Biochemist: Here are the two chains, beginning with the target, endoribonuclease YbeY from Candidatus Desantisbacteria.
Target: MNIWILNQQKIASVKKEWSRGIVQRVLKAEGVKTDEVSIVFCDDDFIHELNKKYRGIDGATDVLSFSLGIEEQRDTEDGDKPVGIVSLGEIIISVETAARQAEECHHSIERELEILLIHGVLHLIGYDHSVEDWEQGKMYERQMGLLGELCK
Starting binder, a 71-residue minibinder: QPPFFDAEDVEELYEMLNYSASSSDAEAMEELKEAYEILAARASSPEEIRQVFRFVLLAYLRMQKRREVYQ
Where does the binder sit?

Structural biologist: On three neighbouring surfaces. The binder's helix 1 lies along the target strand from Ile3 to Asn7, close to the target's basic Lys16 and Arg20. Its helix 3 covers the target helix that carries Phe46, Glu49, Leu50 and Lys53. Its C-terminal strand pairs with the target strand around Ser65 and Ser67. Every structure here is a computed model, so read each effect on binding as a prediction from those models, not a measurement.

Biochemist: The first trial is Phe5Asp/Glu12Lys/Glu15Gln. Would that variant be preferred over the working design?

Structural biologist: No, the working design is predicted to bind far better than Phe5Asp/Glu12Lys/Glu15Gln, and it stays. Binder Phe5 rests on target Asn7 and Gln8, and Glu15 on Trp4. Glu12 does more: it lies against Trp4, Ile5 and Leu6, hydrogen-bonds to the backbone of Ile5 and forms salt bridges with Lys16 and Arg20. The variant yields no dependable placement, so its new contacts can't be read. Lysine at 12 would probably set positive charge against positive charge, but three replacements came together and none can be blamed alone.

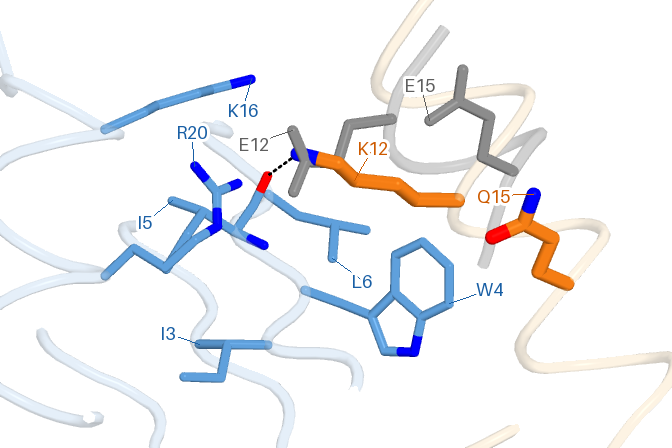
Glu12Lys and Glu15Gln, with the old side chains in gray, the new ones in orange and target residues Ile3, Trp4, Ile5, Leu6, Lys16 and Arg20 in blue. In every panel, a dashed line is a polar contact in that particular model; some don't hold up in repeat predictions, and the text doesn't count them.

Biochemist: Next, Arg54Glu/Leu61Ser/Lys65His on the same design. Likely to gain or lose affinity?

Structural biologist: Arg54Glu/Leu61Ser/Lys65His is likely to lose affinity, with a large predicted drop, so the working design is unchanged. Binder Arg54 forms salt bridges with target Asp45 and Glu49 and covers Gln8 and Phe46. Leu61 sits against Leu50 and Glu90, while Lys65 only grazes Leu68. Again the model settles on no reliable pose. Glutamate at 54 would face two target acids, a plausible source of repulsion, though the trial doesn't separate it from the other two replacements.

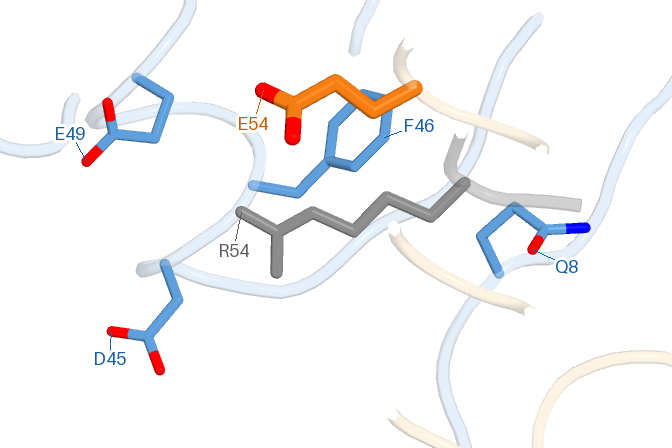
Arg54Glu, shown with target residues Gln8, Asp45, Phe46 and Glu49.

Biochemist: Now Glu12Tyr alone. Affinity-enhancing, reducing or neutral?

Structural biologist: Glu12Tyr is predicted to be strongly affinity-reducing, and it isn't carried forward. This time position 12 is isolated. Glutamate there combines contact with Trp4, Ile5 and Leu6, a hydrogen bond to the Ile5 backbone, and salt bridges to Lys16 and Arg20. With tyrosine the pose becomes unreliable. The likely reason is charge: tyrosine is large enough to cover the strand, but it can't replace an acid between two basic residues.

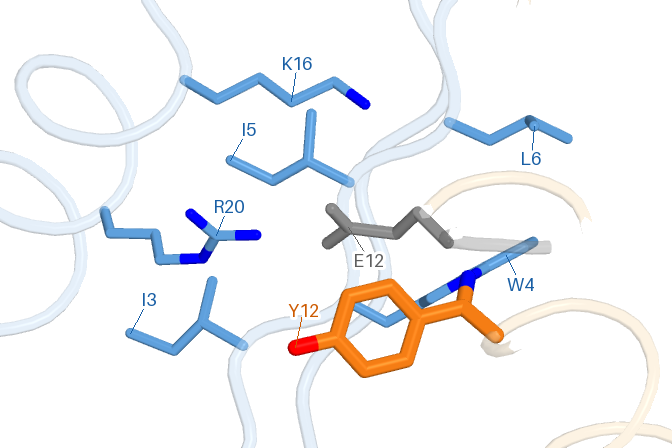
Glu12Tyr, shown with target residues Ile3, Trp4, Ile5, Leu6, Lys16 and Arg20.

Biochemist: What would you expect Glu68Tyr, in the C-terminal strand, to do to the strength of binding?

Structural biologist: Glu68Tyr probably strengthens it; the predicted gain is plain, and this becomes the working design. Glu68 contributes only backbone pairing with target Ser67. Tyr68 keeps that pairing and adds side-chain contact with Ser67, Leu68 and Gly69. The extra aromatic surface is the likely benefit. Elsewhere, binder Leu61 now reaches Ile92 and Arg66 meets Phe66 and Ser67, while Glu12 gives up its salt bridge to Lys16 but keeps the one to Arg20.

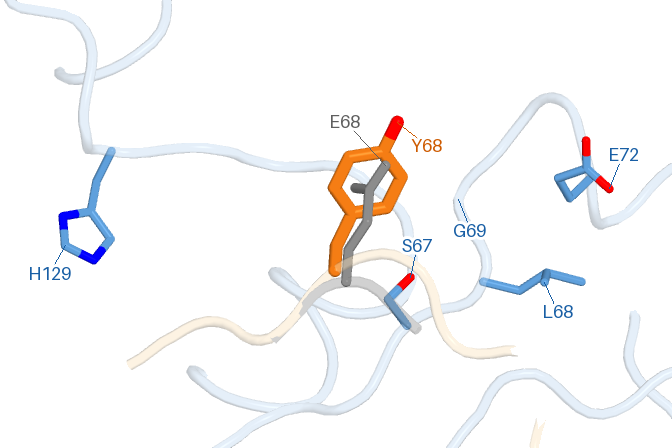
Glu68Tyr, shown with target residues Ser67, Leu68, Gly69, Glu72 and His129.

Biochemist: Working from the Tyr68 design, what's the likely effect of Asp9Asn/Glu12Ile/Leu57Tyr?

Structural biologist: Asp9Asn/Glu12Ile/Leu57Tyr is likely to cause a large loss in binding, by the predictions, so the Tyr68 design stands. Asp9 bonds with target Asn7 and forms a salt bridge with Lys16; Asn9 still engages Asn7 but loses the salt bridge. Ile12 touches only Leu6, without the Arg20 salt bridge or the Ile5 hydrogen bond. Tyr57 keeps Leu57's contacts with Val40 and Phe46 and adds Ile92. The whole pose shifts, and binder Phe4 loses its hold on Asn7, Lys10 and Ala12. Losing two acids beside a basic patch is a reasonable suspect, but the trial can't apportion the damage.

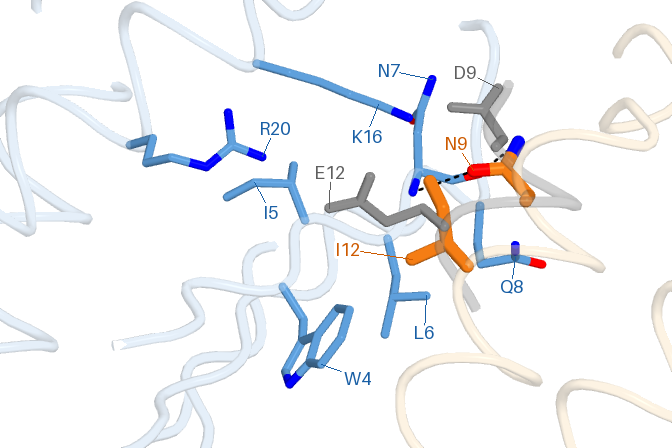
Asp9Asn and Glu12Ile, shown with target residues Trp4, Ile5, Leu6, Asn7, Gln8, Lys16 and Arg20.

Biochemist: I'm tempted to drop Gln64Arg from the panel. Would that mean missing a better binder?

Structural biologist: No, Gln64Arg is predicted to bind about the same, and the working design is kept. Gln64 only skims target Glu90. Arg64 forms salt bridges with Glu36 and Glu90 and a hydrogen bond with Ser87. In exchange, binder Arg66 loses its own hydrogen bond to Ser87 and its contact with Ser67, and Tyr68 comes away from Leu68. The new charge pairs may simply be offset by those losses.

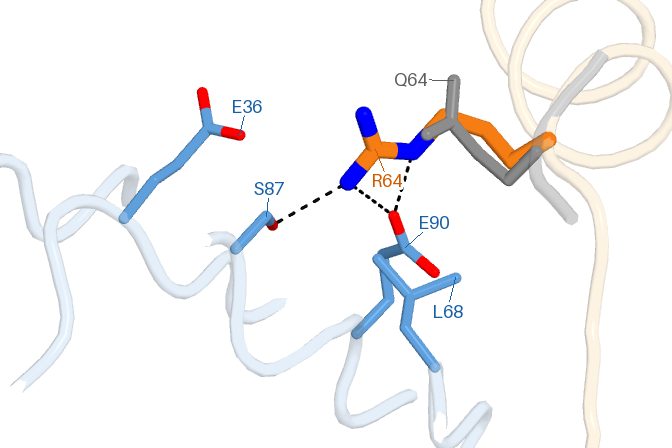
Gln64Arg, shown with target residues Glu36, Leu68, Ser87 and Glu90.

Biochemist: Glu8Pro, then, at the start of helix 1. Would it be preferred?

Structural biologist: No, the working design is predicted to bind better than Glu8Pro, by a plain margin, and remains in place. Glu8 has only a light touch on target Lys16, and Pro8 has an equally light one on Asn7. Nearby, Phe4 loses its backbone hydrogen bond to Asn7 and its contacts with Lys10 and Ala12, yet Glu12 regains Lys16 and Leu6. With changes in both directions, the contacts don't settle the cause. Removing a negative charge near Lys16 may contribute.

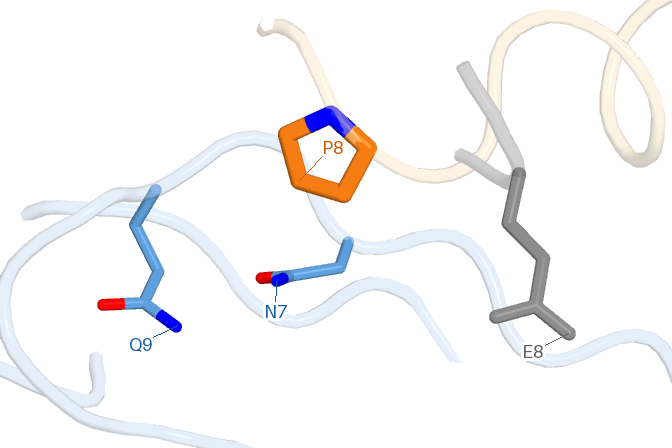
Glu8Pro, with the old binder laid onto the new pose, shown with target residues Asn7 and Gln9.

Biochemist: Arg54Glu/Arg66Phe/Gln71His comes next. Gain or loss of affinity?

Structural biologist: Arg54Glu/Arg66Phe/Gln71His is likely to lose affinity, and the predicted loss is large; the working design is unchanged. Glu54 still touches target Phe46 but has no salt bridge to Glu49. The binder's new Phe66 lies against the target's Phe66, Leu68 and Glu90, but lacks the salt bridge to Glu90 and the hydrogen bond to Ser87 that Arg66 makes. His71 trades the hydrogen bond to Arg55 for one to Asp62 and keeps one to Thr61. Losing two positive charges opposite target acids probably hurts, though the three replacements remain entangled.

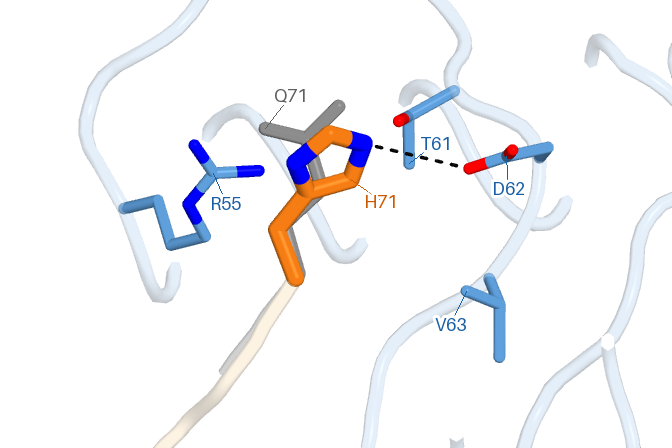
Gln71His, shown with target residues Arg55, Thr61, Asp62 and Val63.

Biochemist: How would you categorise Asp9Leu/Glu15Ala/Tyr60Lys?

Structural biologist: Asp9Leu/Glu15Ala/Tyr60Lys is strongly affinity-reducing in the predictions, and it is set aside. Leu9 reaches target Leu6 and Gln8 but loses Asn7 and the salt bridge to Lys16. Ala15 still touches Trp4. Lys60 forms a salt bridge with Glu90, where Tyr60 had a hydrogen bond and surface contact. The lost acid at 9 is the clearest chemical deficit, so it may matter most, but nothing here isolates it.

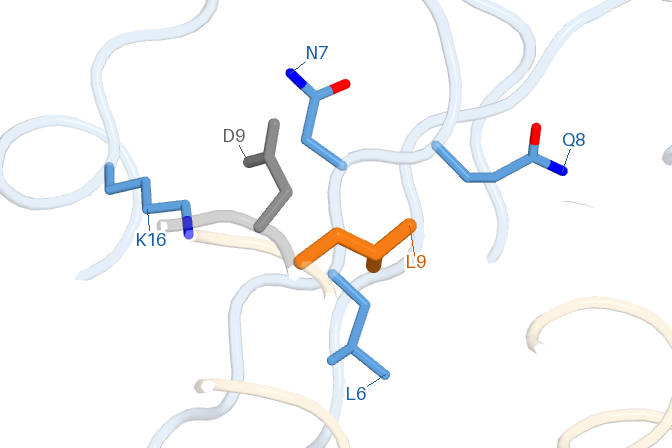
Asp9Leu, shown with target residues Leu6, Asn7, Gln8 and Lys16.

Biochemist: And Leu58Gln, in helix 3? What would you expect it to do to binding?

Structural biologist: Leu58Gln probably does nothing much; predicted binding is about the same, so the working design isn't replaced. Both side chains lie against target Phe46 and Leu50, and Gln58 adds a hydrogen bond to Glu49. Glutamine is more polar than leucine, so the new bond may only balance a weaker hydrophobic contribution. Phe4 also loosens its hold on Asn7, Ala12 and Ser13, while Glu12 regains Lys16.

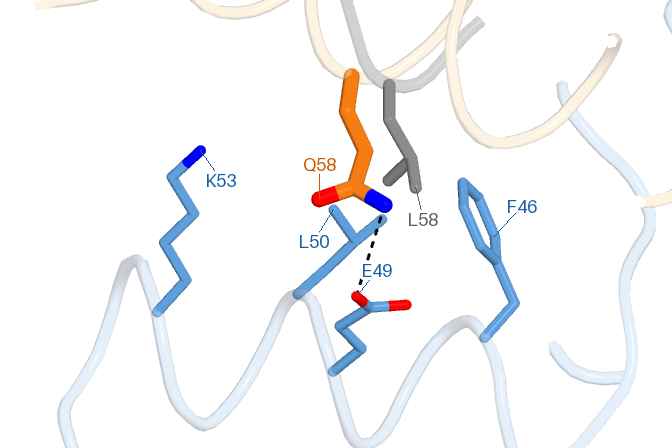
Leu58Gln, shown with target residues Phe46, Glu49, Leu50 and Lys53.

Biochemist: One turn further along that helix, what's the likely effect of Leu61Lys?

Structural biologist: Leu61Lys is likely to bring a large loss in binding, as modelled, and the working design holds. Leu61 nestles among target Phe46, Leu50, Ile92 and Glu90. With lysine, no trustworthy pose emerges. This is a single replacement, so the loss belongs to it. The probable reason is that a charged side chain suits this mostly greasy pocket poorly, even with Glu90 at its edge.

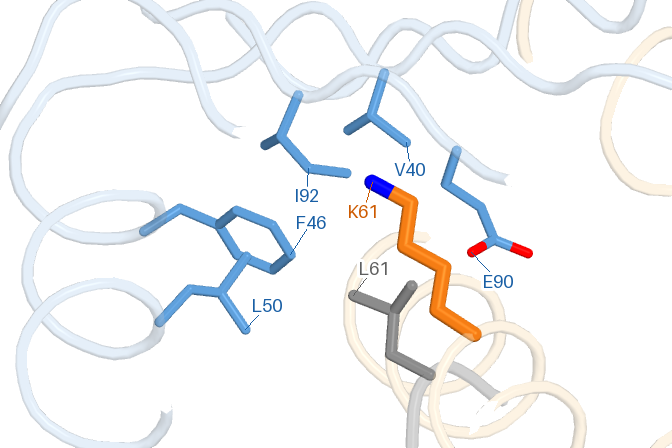
Leu61Lys, with the variant laid onto the earlier design's pose, shown with target residues Val40, Phe46, Leu50, Glu90 and Ile92.

Biochemist: I'm tempted to drop Ser23Thr/Leu57Ile/Lys65Gly. Would I miss a better binder?

Structural biologist: Yes, keep Ser23Thr/Leu57Ile/Lys65Gly; it is predicted to bind better, by a plain margin, and all three replacements enter the working design. The contacts don't explain why. Thr23 loses Ser23's touch on target Ile85, Ile57 keeps Leu57's contacts with Val40 and Phe46, and Gly65 merely brushes Leu68, as Lys65 did. Elsewhere, Phe4 exchanges Asn7, Ala12 and Ser13 for Gln9, and Leu61 gains the target's Phe66. The credit belongs to the set, not to any one member.

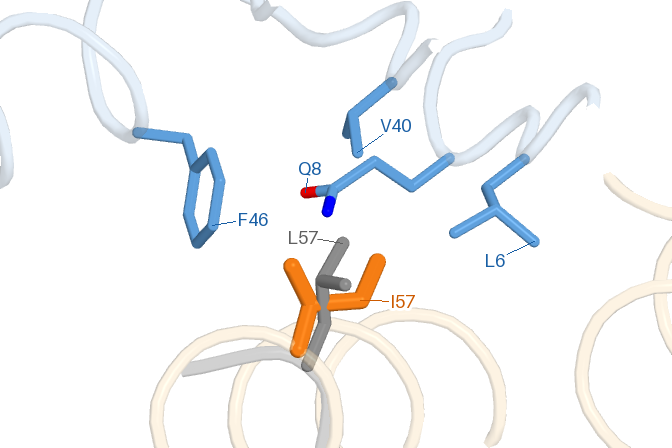
Leu57Ile, shown with target residues Leu6, Gln8, Val40 and Phe46.

Biochemist: On this updated design, would Gln64Tyr be preferred?

Structural biologist: No, the working design is predicted to bind far better than Gln64Tyr, and it stays. Gln64 has faint contact with target Leu68 and Glu90; Tyr64 has equally faint contact with Glu36 and Glu90. Meanwhile Asp9 loses its hydrogen bond and contact with Asn7, and Phe5 leaves Asn7 too. A bulky aromatic here seems to gain nothing from the acids nearby, whereas Arg64 could pair with them.

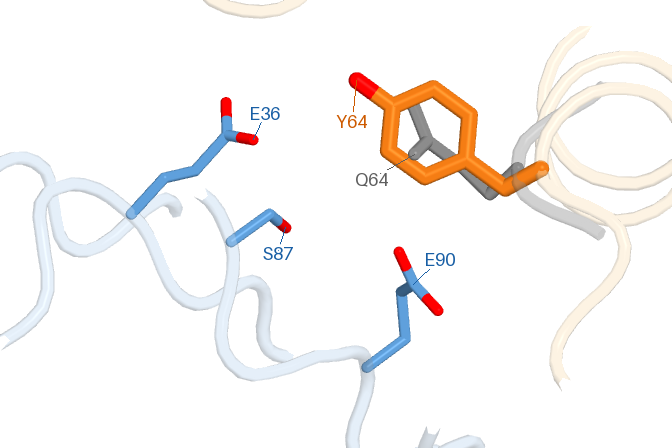
Gln64Tyr, shown with target residues Glu36, Ser87 and Glu90.

Biochemist: Leu13Met/Lys33Ala/Tyr68Pro: gain or loss?

Structural biologist: Leu13Met/Lys33Ala/Tyr68Pro is likely to lose affinity, with a large predicted drop, and isn't adopted. Met13 keeps Leu13's contact with target Leu6, and position 33 touches nothing before or after. Pro68 is the visible change: the backbone pairing with Ser67 goes, as do the contacts with Ser67, Leu68 and Gly69, replaced by Tyr54, Arg55 and Phe66. Arg67 also loses its salt bridge to Glu72. Proline is a poor fit for strand pairing, which makes it the leading suspect, though not a proven one.

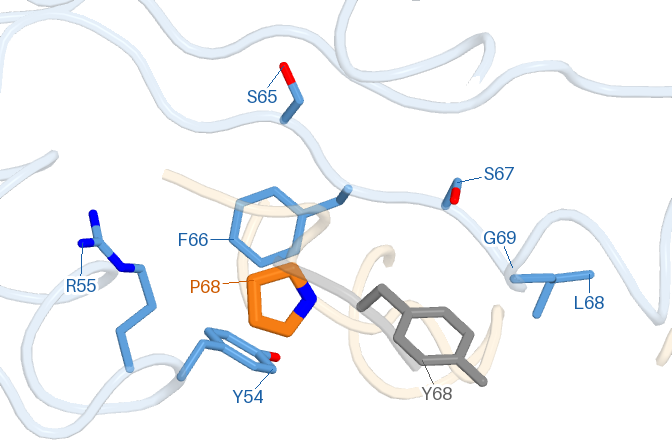
Tyr68Pro, shown with target residues Tyr54, Arg55, Ser65, Phe66, Ser67, Leu68 and Gly69.

Biochemist: Then Glu8Lys/Glu12Asn/Arg67Asn. Which category?

Structural biologist: Glu8Lys/Glu12Asn/Arg67Asn is predicted to be strongly affinity-reducing, so the working design is untouched. Lys8 stays at the fringe of target Lys16, now with like charge. Asn12 keeps the hydrogen bond to the Ile5 backbone but loses the Arg20 salt bridge and contact with Trp4 and Ile5. Asn67 keeps its backbone pairing with Ser67 and gains Leu68, but gives up the salt bridge to Glu72. All three replacements remove a charge that suits its surroundings, a likely common thread, with no way to rank them.

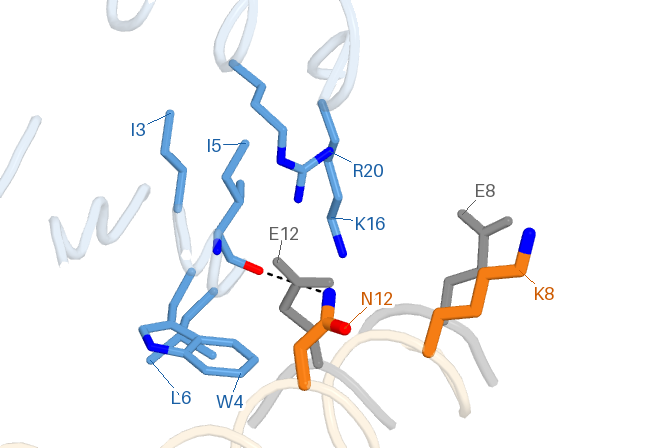
Glu8Lys and Glu12Asn, shown with target residues Ile3, Trp4, Ile5, Leu6, Lys16 and Arg20.

Biochemist: What would you expect from Glu15Arg/Phe53Met/Tyr68Pro?

Structural biologist: Glu15Arg/Phe53Met/Tyr68Pro probably weakens binding, a plain predicted loss, and isn't carried forward. Arg15 still lies on target Trp4 and Met53 on Gln8. Pro68 again lacks the pairing with Ser67 and sits by Tyr54, Arg55 and Phe66, although neighbouring Val69 gains backbone pairing with Ser65. The broken pairing at 68 is the likeliest contributor, but the other two replacements can't be cleared.

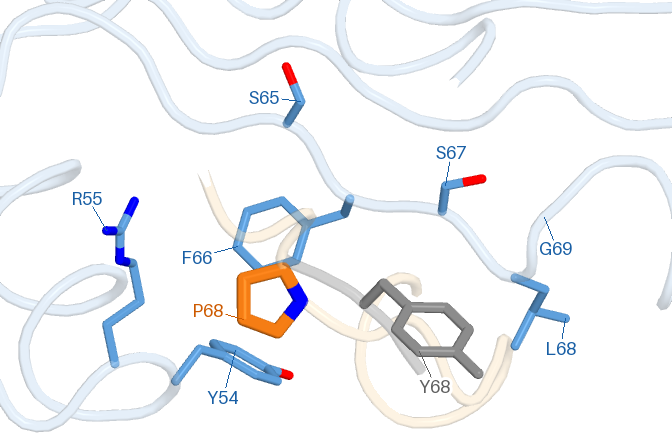
Tyr68Pro in this second combination, shown with target residues Tyr54, Arg55, Ser65, Phe66, Ser67, Leu68 and Gly69.

Biochemist: Arg66Ser on its own: what's the likely effect?

Structural biologist: Arg66Ser is likely to cause a large loss in binding, in the predictions, and the working design keeps its arginine. Arg66 spans target Phe66, Ser67 and Leu68, forms a salt bridge with Glu90 and hydrogen-bonds to both the side chain and backbone of Ser87. Ser66 retains only a glancing touch on Leu68. Serine is probably too short, and it has no charge to offer Glu90.

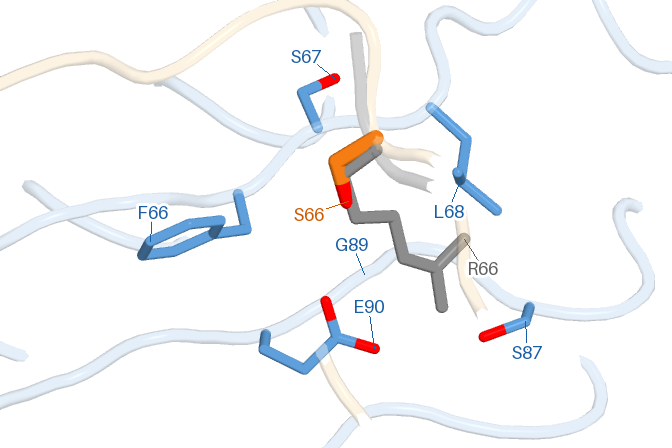
Arg66Ser, shown with target residues Phe66, Ser67, Leu68, Ser87, Gly89 and Glu90.

Biochemist: Should I drop Glu8Asp/Arg66Lys/Tyr68Val, or would I miss something better?

Structural biologist: Drop Glu8Asp/Arg66Lys/Tyr68Val; binding is predicted to decline, by a plain margin, and the working design remains. Asp8 still skims target Lys16. Lys66 preserves the salt bridge to Glu90 and most of the surface contact, but not the hydrogen bonds to Ser87. Val68 loses the pairing with Ser67 and the contacts with Ser67, Leu68 and Gly69. Valine's smaller surface may cost something at 68, but the effects at 66 and 68 can't be separated.

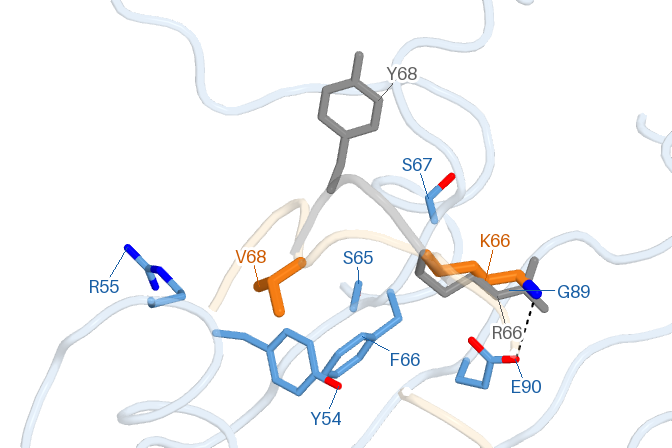
Arg66Lys and Tyr68Val, shown with target residues Tyr54, Arg55, Ser65, Phe66, Ser67, Gly89 and Glu90.

Biochemist: And Arg62Glu, beside the target's Lys53. Would it be preferred over the working design?

Structural biologist: No; neither is predicted to bind better, so Arg62Glu isn't adopted. Arg62 sits near Lys53 with like charge, and Glu62 turns that into a salt bridge. However, Arg54 loses its salt bridge to Asp45, and Asp9 loses contact with Asn7. Those losses may cancel the local improvement in charge.

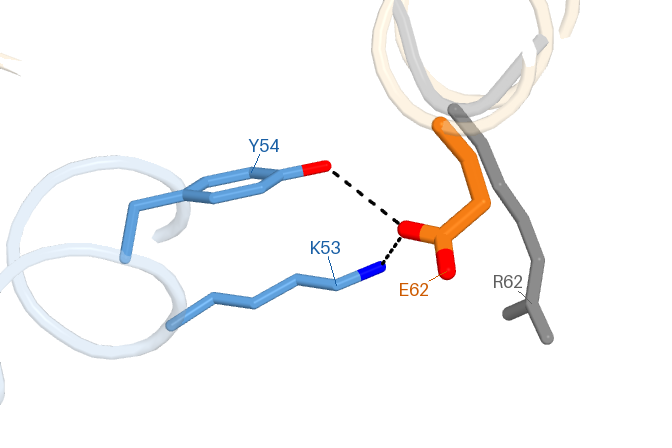
Arg62Glu, shown with target residues Lys53 and Tyr54.

Biochemist: So which design stands at the end?

Structural biologist: The one carrying Glu68Tyr together with Ser23Thr/Leu57Ile/Lys65Gly. It is predicted to bind far better than the starting design, with a confident modelled interface.
Final binder: QPPFFDAEDVEELYEMLNYSASTSDAEAMEELKEAYEILAARASSPEEIRQVFRFVILAYLRMQGRRYVYQ

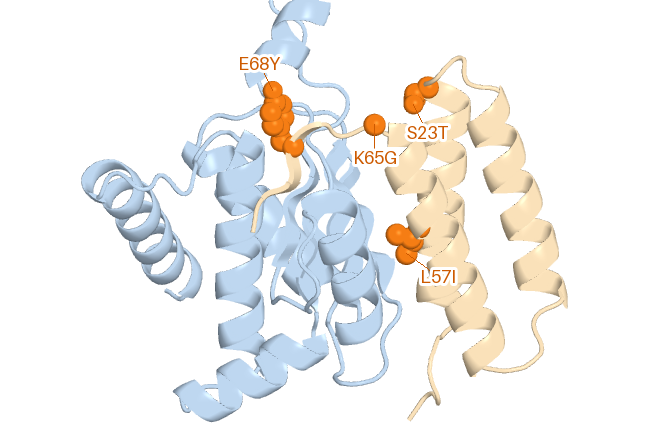
The whole final complex, with the target in pale blue, the binder in pale orange and the side chains that differ from the start as orange spheres.

Biochemist: What does this target want from a binder?

Structural biologist: On helix 1, the predictions favor acids facing the target's Lys16 and Arg20. Glu12 is the firmest case: tyrosine alone is heavily penalised, and lysine, isoleucine and asparagine all appear in losing combinations. Asp9 looks similar, but was only replaced alongside other residues.

On helix 3, they favor a greasy residue at 61, where lysine alone brings a large loss. Leucine and isoleucine make the same contacts at 57. Arg54 suits the acids Asp43, Asp45 and Glu49, and glutamate there appears only in losing combinations. Positions 58 and 62 are more forgiving, at least of the single replacements tried. Position 64 tolerates arginine but not tyrosine.

At the C-terminal end, keep Arg66 for Glu90 and Ser87; serine alone is costly. At 68, tyrosine beats glutamate by combining strand pairing with surface contact. Proline and valine both lose that pairing and fare worse, though always in company.

So what the predictions favor is matching charge on helix 1, a greasy centre on helix 3 and an unbroken strand at the end. They advise against reversing charge beside Lys16, Arg20 or the acidic cluster, putting charge at 61, or disturbing the pairing with Ser67. Whether any of these designs really binds is still unknown.